# Mutations in a minibinder against a DUF433 domain-containing protein

The target, a bacterial DUF433 domain-containing protein: MKEKKFVQEVTLDDELKYEITKTQREGKITCGEATQIAYDLKKPMLKVGQTLDVLGVKIIECQLGLFGYKPQKKIVSPHVDVTPELKKVIEEKATDGELTCIEAWHIADRFSVPKVKVSSVCEALGIKIKSCQLGAF

The starting 77-residue minibinder: GSAAEDRYYEDAAERMYRSKIEEFAERVRRERGSISKADFDREADAYARRFLSPADAYYFMRALARFMRRRGILRDN

Predicted starting complex, target first:
Amino acid sequence: MKEKKFVQEVTLDDELKYEITKTQREGKITCGEATQIAYDLKKPMLKVGQTLDVLGVKIIECQLGLFGYKPQKKIVSPHVDVTPELKKVIEEKATDGELTCIEAWHIADRFSVPKVKVSSVCEALGIKIKSCQLGAF
Amino acid sequence: GSAAEDRYYEDAAERMYRSKIEEFAERVRRERGSISKADFDREADAYARRFLSPADAYYFMRALARFMRRRGILRDN
């Protein structure tokens, strides 16, 4: 029954399944590792995330500092130095107080700052980060 | 400040990239026992560039160096 159902949902990419299984440790994979798999295999990030869900592999070490750590507190801090320019761009890209994960990465690259600085500024401004590229949130 | 902010991001990087830090450090320990500062600077930079932006890599390398130094895997000179 399960094998038949799983085979019928065989739209799962076997190449992704293999790489995830090889890379994961104790049912866990980092955001960075999953991202690298997507990059190396030229697959969409969301497809990697969907495959992780089917395989029961948990994403850890979010590169925005939002989830997947020990202790389980997120890393972001509201006590960051916020330049007017960074604040303005974050506010311009946010829609209804929300910024997507991919937009946060692009902003970090644009300003040459660590990704966790962008998420920490969002925390200070009360802007929620949504739409994880891997689908974790 | 600047020094406090750098320490914050270095601490954050140690938690955020713990798996990659451990991977690099364990490979060095297993294959070489320890690594010189010069070899570390070159090799850790090459490793980090494969998956991190320059800004993220800066704090990753500081966290990695601290992690390895505490464990006797990175020599001071």

The site on the target combines nonpolar residues (Ile75, Pro114, Val116) with acidic (Glu33, Glu61) and basic ones (Lys115, Lys117). The starting binder meets it with helices 1 and 3. All structures and binding outcomes here are computed, and none has been tested by experiment. Residues belong to the binder unless marked as the target's.

## Tyr9Phe + Lys20Glu + Phe51Ile

In helix 1, Tyr9 rests on target Pro114, Val116 and Lys117, and Lys20 on target Glu33; Phe51 in helix 2 grazes target Gln36. The mutant is predicted to weaken binding. It cannot be placed reliably, though repulsion between Glu20 and target Glu33 is a plausible contributor.

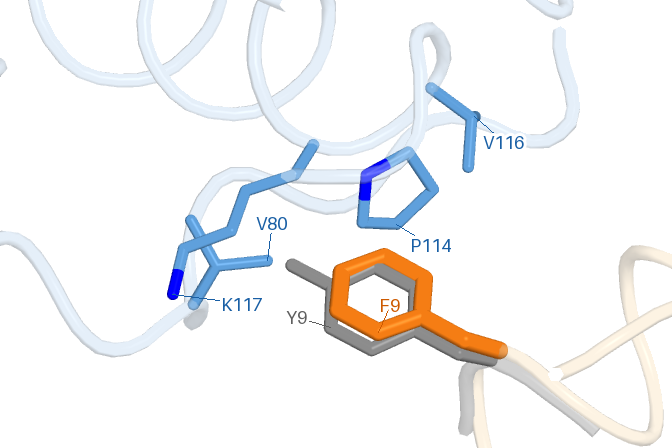
Tyr9Phe near target Pro114, Val116 and Lys117, with the old side chain gray, the new one orange and target residues blue. Throughout, dashed lines are the polar contacts of just the one model drawn; the text goes by what most predictions agree on, which may be fewer bonds.

## Tyr8Phe + Ser34Lys + Ala55Val

Tyr8 in helix 1 hydrogen-bonds to the backbone of target Ile75 and Ser77, loop residue Ser34 has no stable contact, and Ala55 in helix 3 meets target Val113 and Pro114. Predicted binding strengthens greatly, making this mutant the running best.

Phe8 lies against target Ile75, Val76 and Ser77, Val55 adds target Ser112, and Lys34 stays unengaged. Arg50 also gains a salt bridge to target Asp40. Better nonpolar packing may be responsible, but no single mutation can be credited.

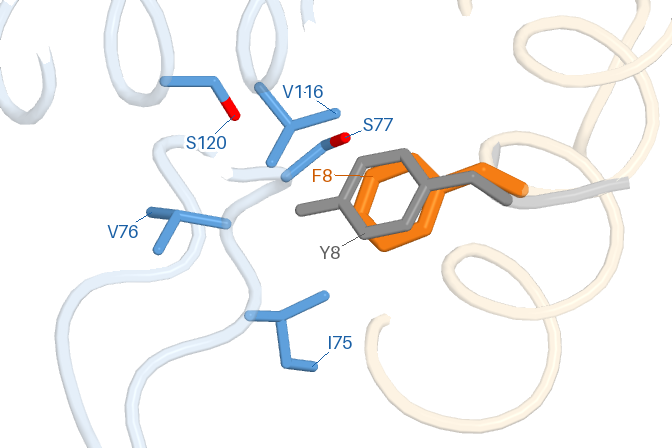
Tyr8Phe beside target Ile75, Val76 and Ser77.

## Tyr59Ala

Tyr59 in helix 3 leans on target Pro114. Truncating it is predicted to weaken binding sharply. Ala59 makes no lasting contact, and Phe8 loses target Ile75 and Val76. Aromatic rings stack well on proline, and this pairing probably steadies the interface.

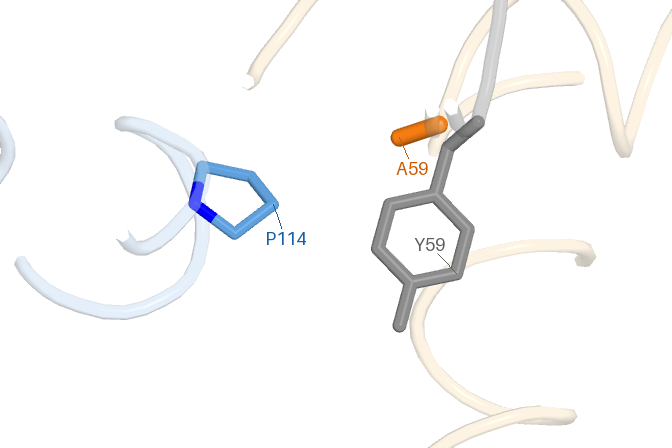
Tyr59Ala with target Pro114.

## Glu5Arg + Tyr9Glu + Glu23Gln

Along helix 1, Glu5 forms a salt bridge with target Lys117, Tyr9 covers target Pro114, Val116 and Lys117, and Glu23 sits near the like-charged target Glu33. Modelled binding becomes much weaker. Arg5 brings positive charge near target Lys117; Glu9 pairs with that lysine but loses target Val116; Gln23 is unengaged. The new ion pair apparently cannot repay the combined losses.

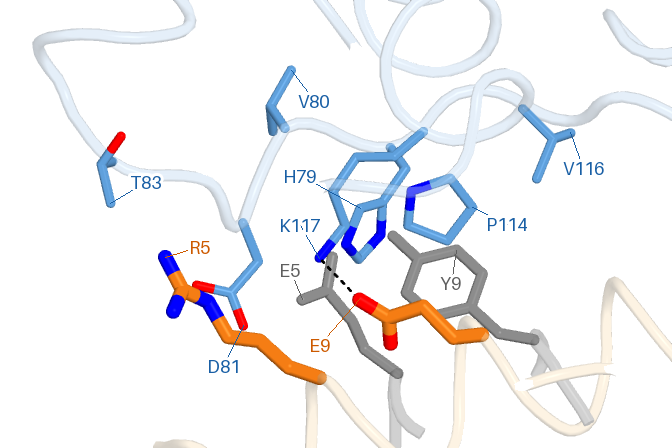
Tyr9Glu and Glu5Arg near target Asp81, Pro114, Val116 and Lys117.

## Lys20Ile

In the running best, Lys20 forms a salt bridge with target Glu33. Isoleucine is predicted to weaken binding greatly. No dependable binding geometry emerges, but this isolated change suggests that the charge pairing matters.

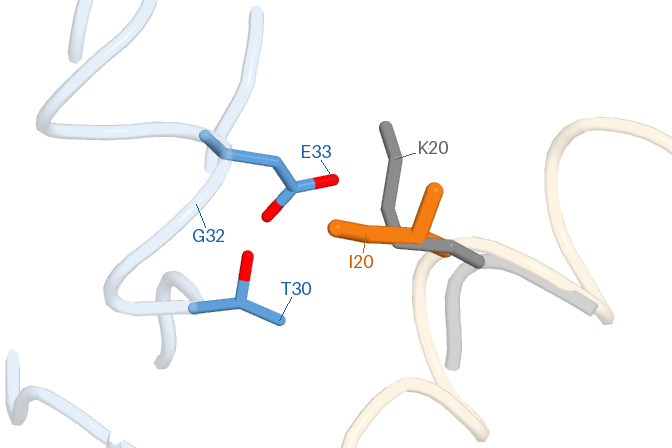
Lys20Ile near target Thr30, Gly32 and Glu33.

## Asp56Glu

Asp56 in helix 3 holds target Lys115 through a salt bridge and a hydrogen bond to its backbone. The mutation is predicted to strengthen binding and is carried forward. Glu56 keeps both interactions and also touches target Pro114, likely because its extra methylene adds reach without changing the charge.

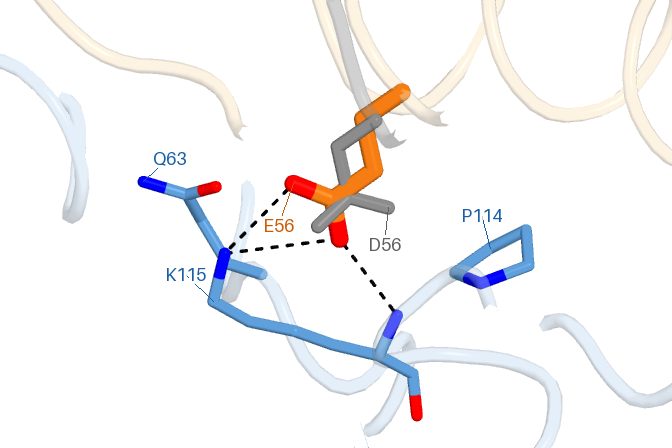
Asp56Glu beside target Gln63, Pro114 and Lys115.

## Glu5Tyr

Glu5 pairs its charge with target Lys117. With tyrosine here, predicted binding weakens. Tyr5 lies against the same lysine and hydrogen-bonds to it, which seems an inadequate substitute for a salt bridge.

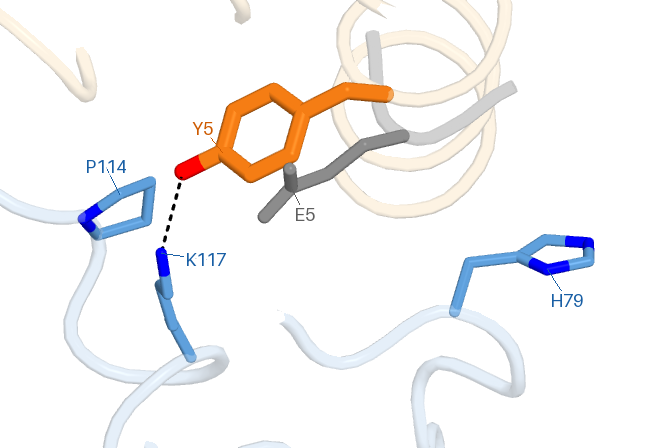
Glu5Tyr near target His79, Pro114 and Lys117.

## Ala12Phe

Ala12 in helix 1 only brushes target Ile75. The mutant is predicted to weaken binding severely. Phe12 reaches target Gly65, Tyr69 and Val116, but Met16 loses target Tyr69, Ile75 and Val116. The ring appears to displace a neighbor that already fills this space.

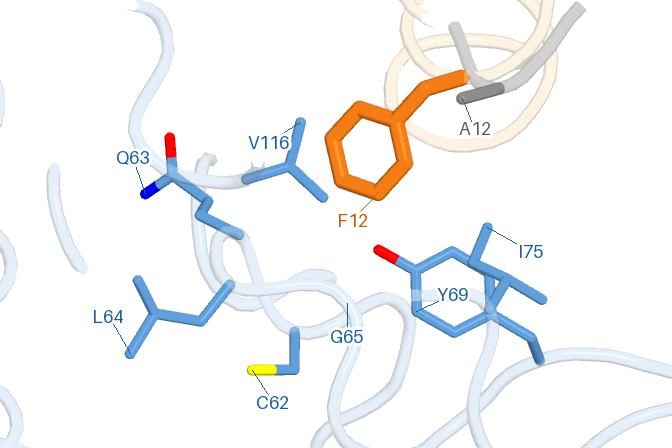
Ala12Phe among target Gly65, Tyr69, Ile75 and Val116.

## Met16Thr + Arg50Lys + Phe51Trp

Met16 in helix 1 nestles against target Gln63, Tyr69, Ile75 and Val116. In helix 2, Arg50 pairs with target Asp40, and Phe51 skims target Gly32, Gln36 and Gln63. Weaker binding is predicted. Thr16 retains only target Tyr69 and Ile75, while Lys50 and Trp51 merely graze target Gln36. Reduced packing and lost salt bridges, including that of Lys20, may all contribute.

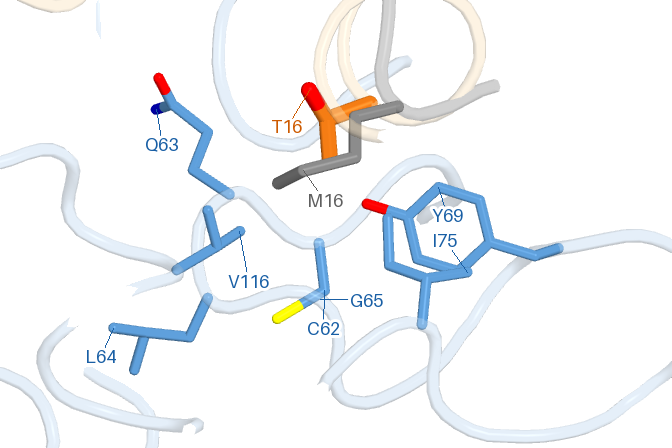
Met16Thr among target Gln63, Tyr69, Ile75 and Val116.

## Ser19Trp

Ser19 in helix 1 hydrogen-bonds to target Glu61 through both side chain and backbone. Tryptophan is predicted to strengthen binding and joins the running best. Trp19 keeps the backbone bond and spreads across target Arg25, Glu26, Lys28, Thr30, Ile60 and Glu61. Long charged side chains have nonpolar stems, which probably help make this patch hospitable to a broad ring.

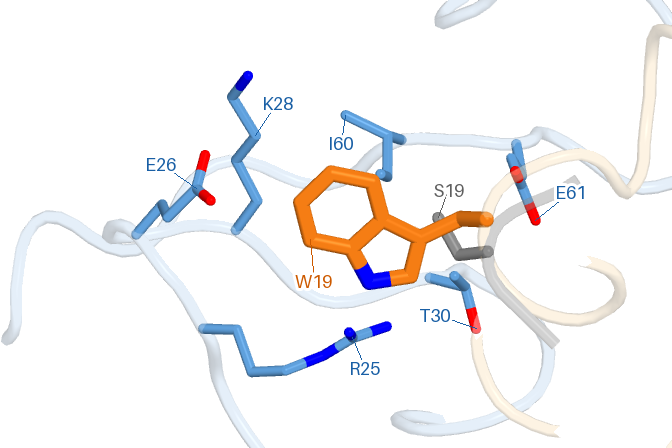
Ser19Trp with target Arg25, Glu26, Lys28, Thr30, Ile60 and Glu61.

## Glu5Trp + Trp19Glu + Glu56Tyr

Glu5 and Glu56 pair with target Lys117 and Lys115 respectively, and Trp19 covers the patch around target Ile60. Computed binding is far weaker. The mutant's placement is uncertain, so blaming the removal of both acids and the ring remains an inference.

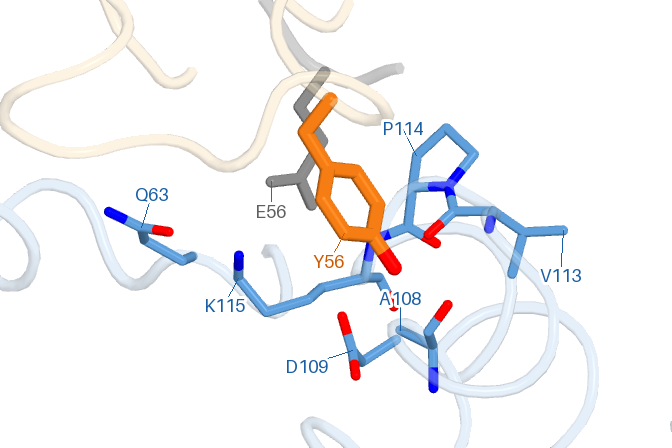
Glu56Tyr, overlaid on the earlier design's pose, near target Pro114 and Lys115.

## Trp19Asn + Glu23Gln + Arg50Glu

Trp19 covers its patch, Glu23 now forms a salt bridge with target Arg25, and Arg50 pairs with target Asp40. Together the mutations are predicted to weaken binding. Asn19 hydrogen-bonds to target Glu33, but the ring's packing and both salt bridges disappear. Any of these losses could account for the result.

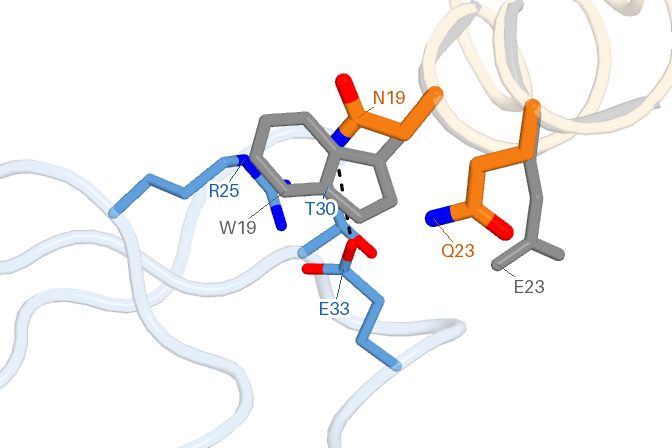
Trp19Asn and Glu23Gln near target Arg25, Thr30 and Glu33, with the old binder overlaid on the new pose.

## Phe8Leu

Phe8 lies along target Ile75, Val76 and Ser77. Predicted binding weakens markedly with leucine. Leu8 makes only glancing contacts, suggesting that hydrophobicity alone is insufficient and that this target loop suits a longer, flat side chain.

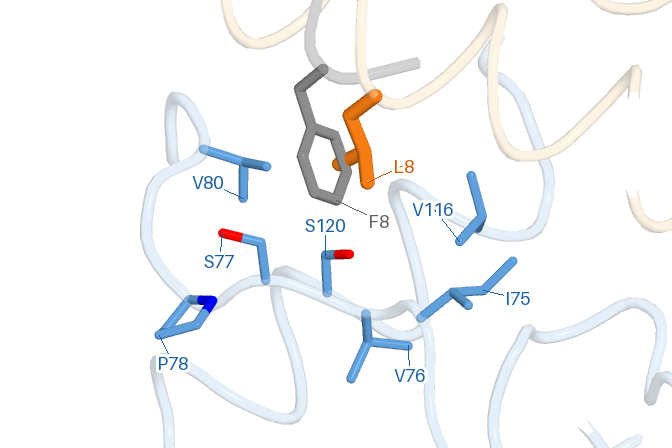
Phe8Leu beside target Ile75, Val76 and Ser77.

## Leu52Thr

Leu52, in the loop before helix 3, lightly contacts target Gln63. The change is predicted to weaken binding. Thr52 grazes target Lys115, while Arg15 and Met16 both lose target Ile75, so the effect may be indirect, through the seating of helix 1.

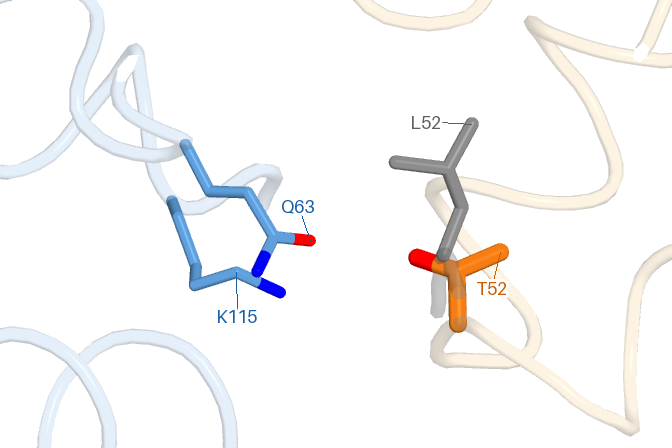
Leu52Thr near target Gln63 and Lys115.

## Tyr59Asp

Tyr59 still rests on target Pro114. Aspartate weakens modelled binding. It scarcely reaches the proline, which supports the inference from alanine that small side chains cannot replace this ring.

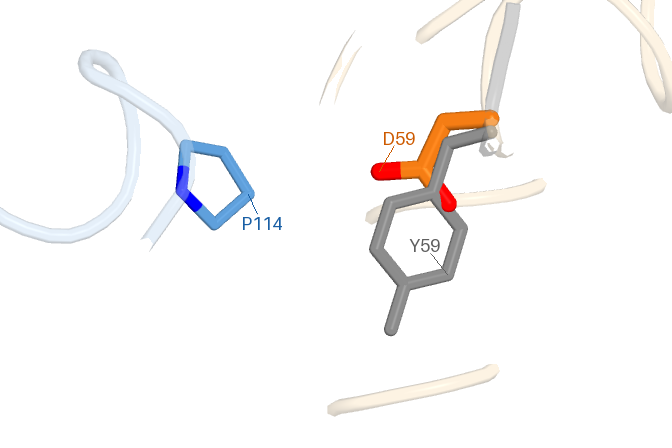
Tyr59Asp with target Pro114.

## Glu23Ala

Glu23 pairs with target Arg25 but also lies near the acidic target Glu33. The prediction is for weaker binding. Ala23 hardly meets the arginine, so the lost attraction seems to outweigh any relief from repulsion.

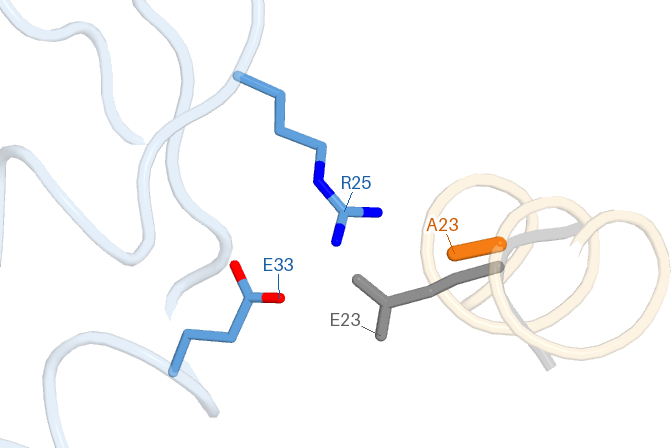
Glu23Ala near target Arg25 and Glu33.

## Tyr9Phe

Tyr9 sits on target Pro114, Val116 and Lys117. Predicted binding is essentially unchanged, and the running best keeps tyrosine. Phe9 makes the same contacts, so the hydroxyl looks dispensable. This points to Lys20Glu or Phe51Ile as the first mutant's problem, although the background differs.

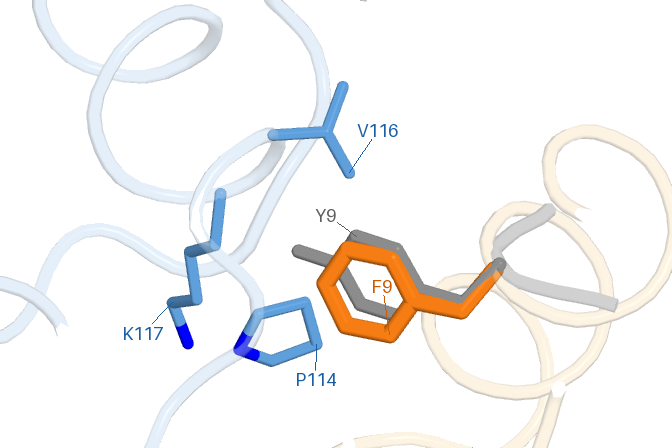
Tyr9Phe beside target Pro114, Val116 and Lys117.

## Ser53Gly

Loop residue Ser53 has no persistent contact with the target. Glycine is predicted to weaken binding. It is equally unengaged, but Arg50 loses its salt bridge to target Asp40, and Phe51 its backbone hydrogen bond to target Gln63. A more flexible loop may position these neighbors less well.

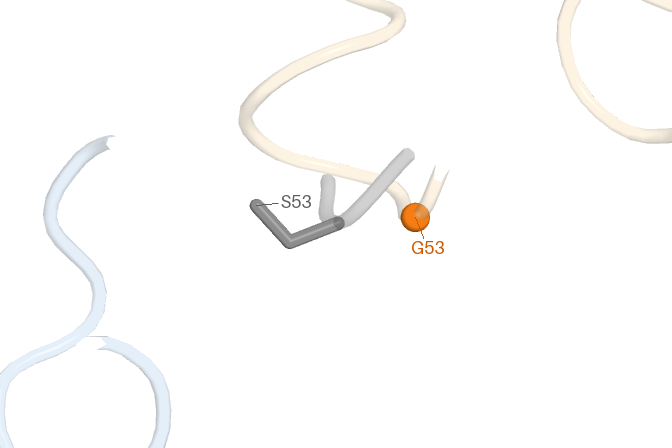
Ser53Gly, with no target residue close enough to draw.

## The overall best design

The best design carries Tyr8Phe + Ser19Trp + Ser34Lys + Ala55Val + Asp56Glu. Its interface is modelled with confidence, and it is predicted to bind far more strongly than the starting design.

Its sequence: GSAAEDRFYEDAAERMYRWKIEEFAERVRRERGKISKADFDREADAYARRFLSPVEAYYFMRALARFMRRRGILRDN

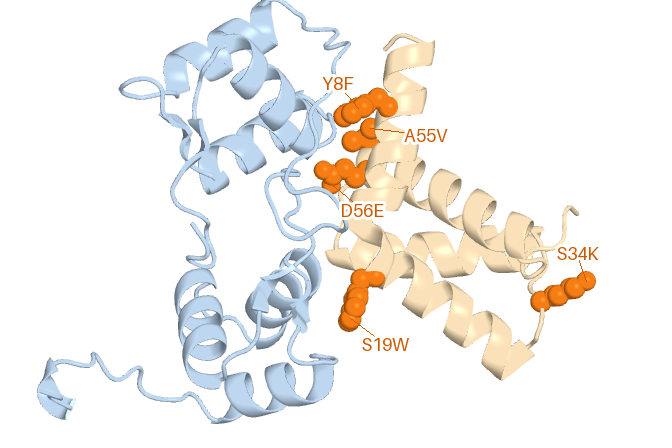
The final complex, with the target pale blue, the binder pale orange and side chains that differ from the start as orange spheres.

## What the target wants from a binder

The predictions favor a nonpolar face on helix 1: aromatic rings at position 8 against target Ile75 to Ser77 and at position 9 against target Pro114 and Val116, Met16 beside target Ile75, and tryptophan at 19 over target Ile60. On helix 3 they favor Tyr59 against target Pro114. Val55 sits there too, though neither it nor Met16 is tested alone.

They also favor complementary charges: acids at 5, 23 and 56 for target Lys117, Arg25 and Lys115 respectively, with glutamate preferred at 56; lysine at 20 for target Glu33; and, less certainly, arginine at 50 for target Asp40.

The predictions argue against shrinking the interface rings, removing those charges, crowding Met16 with bulk at position 12, or assuming that loop residues 52 and 53 are free to change because they make little contact.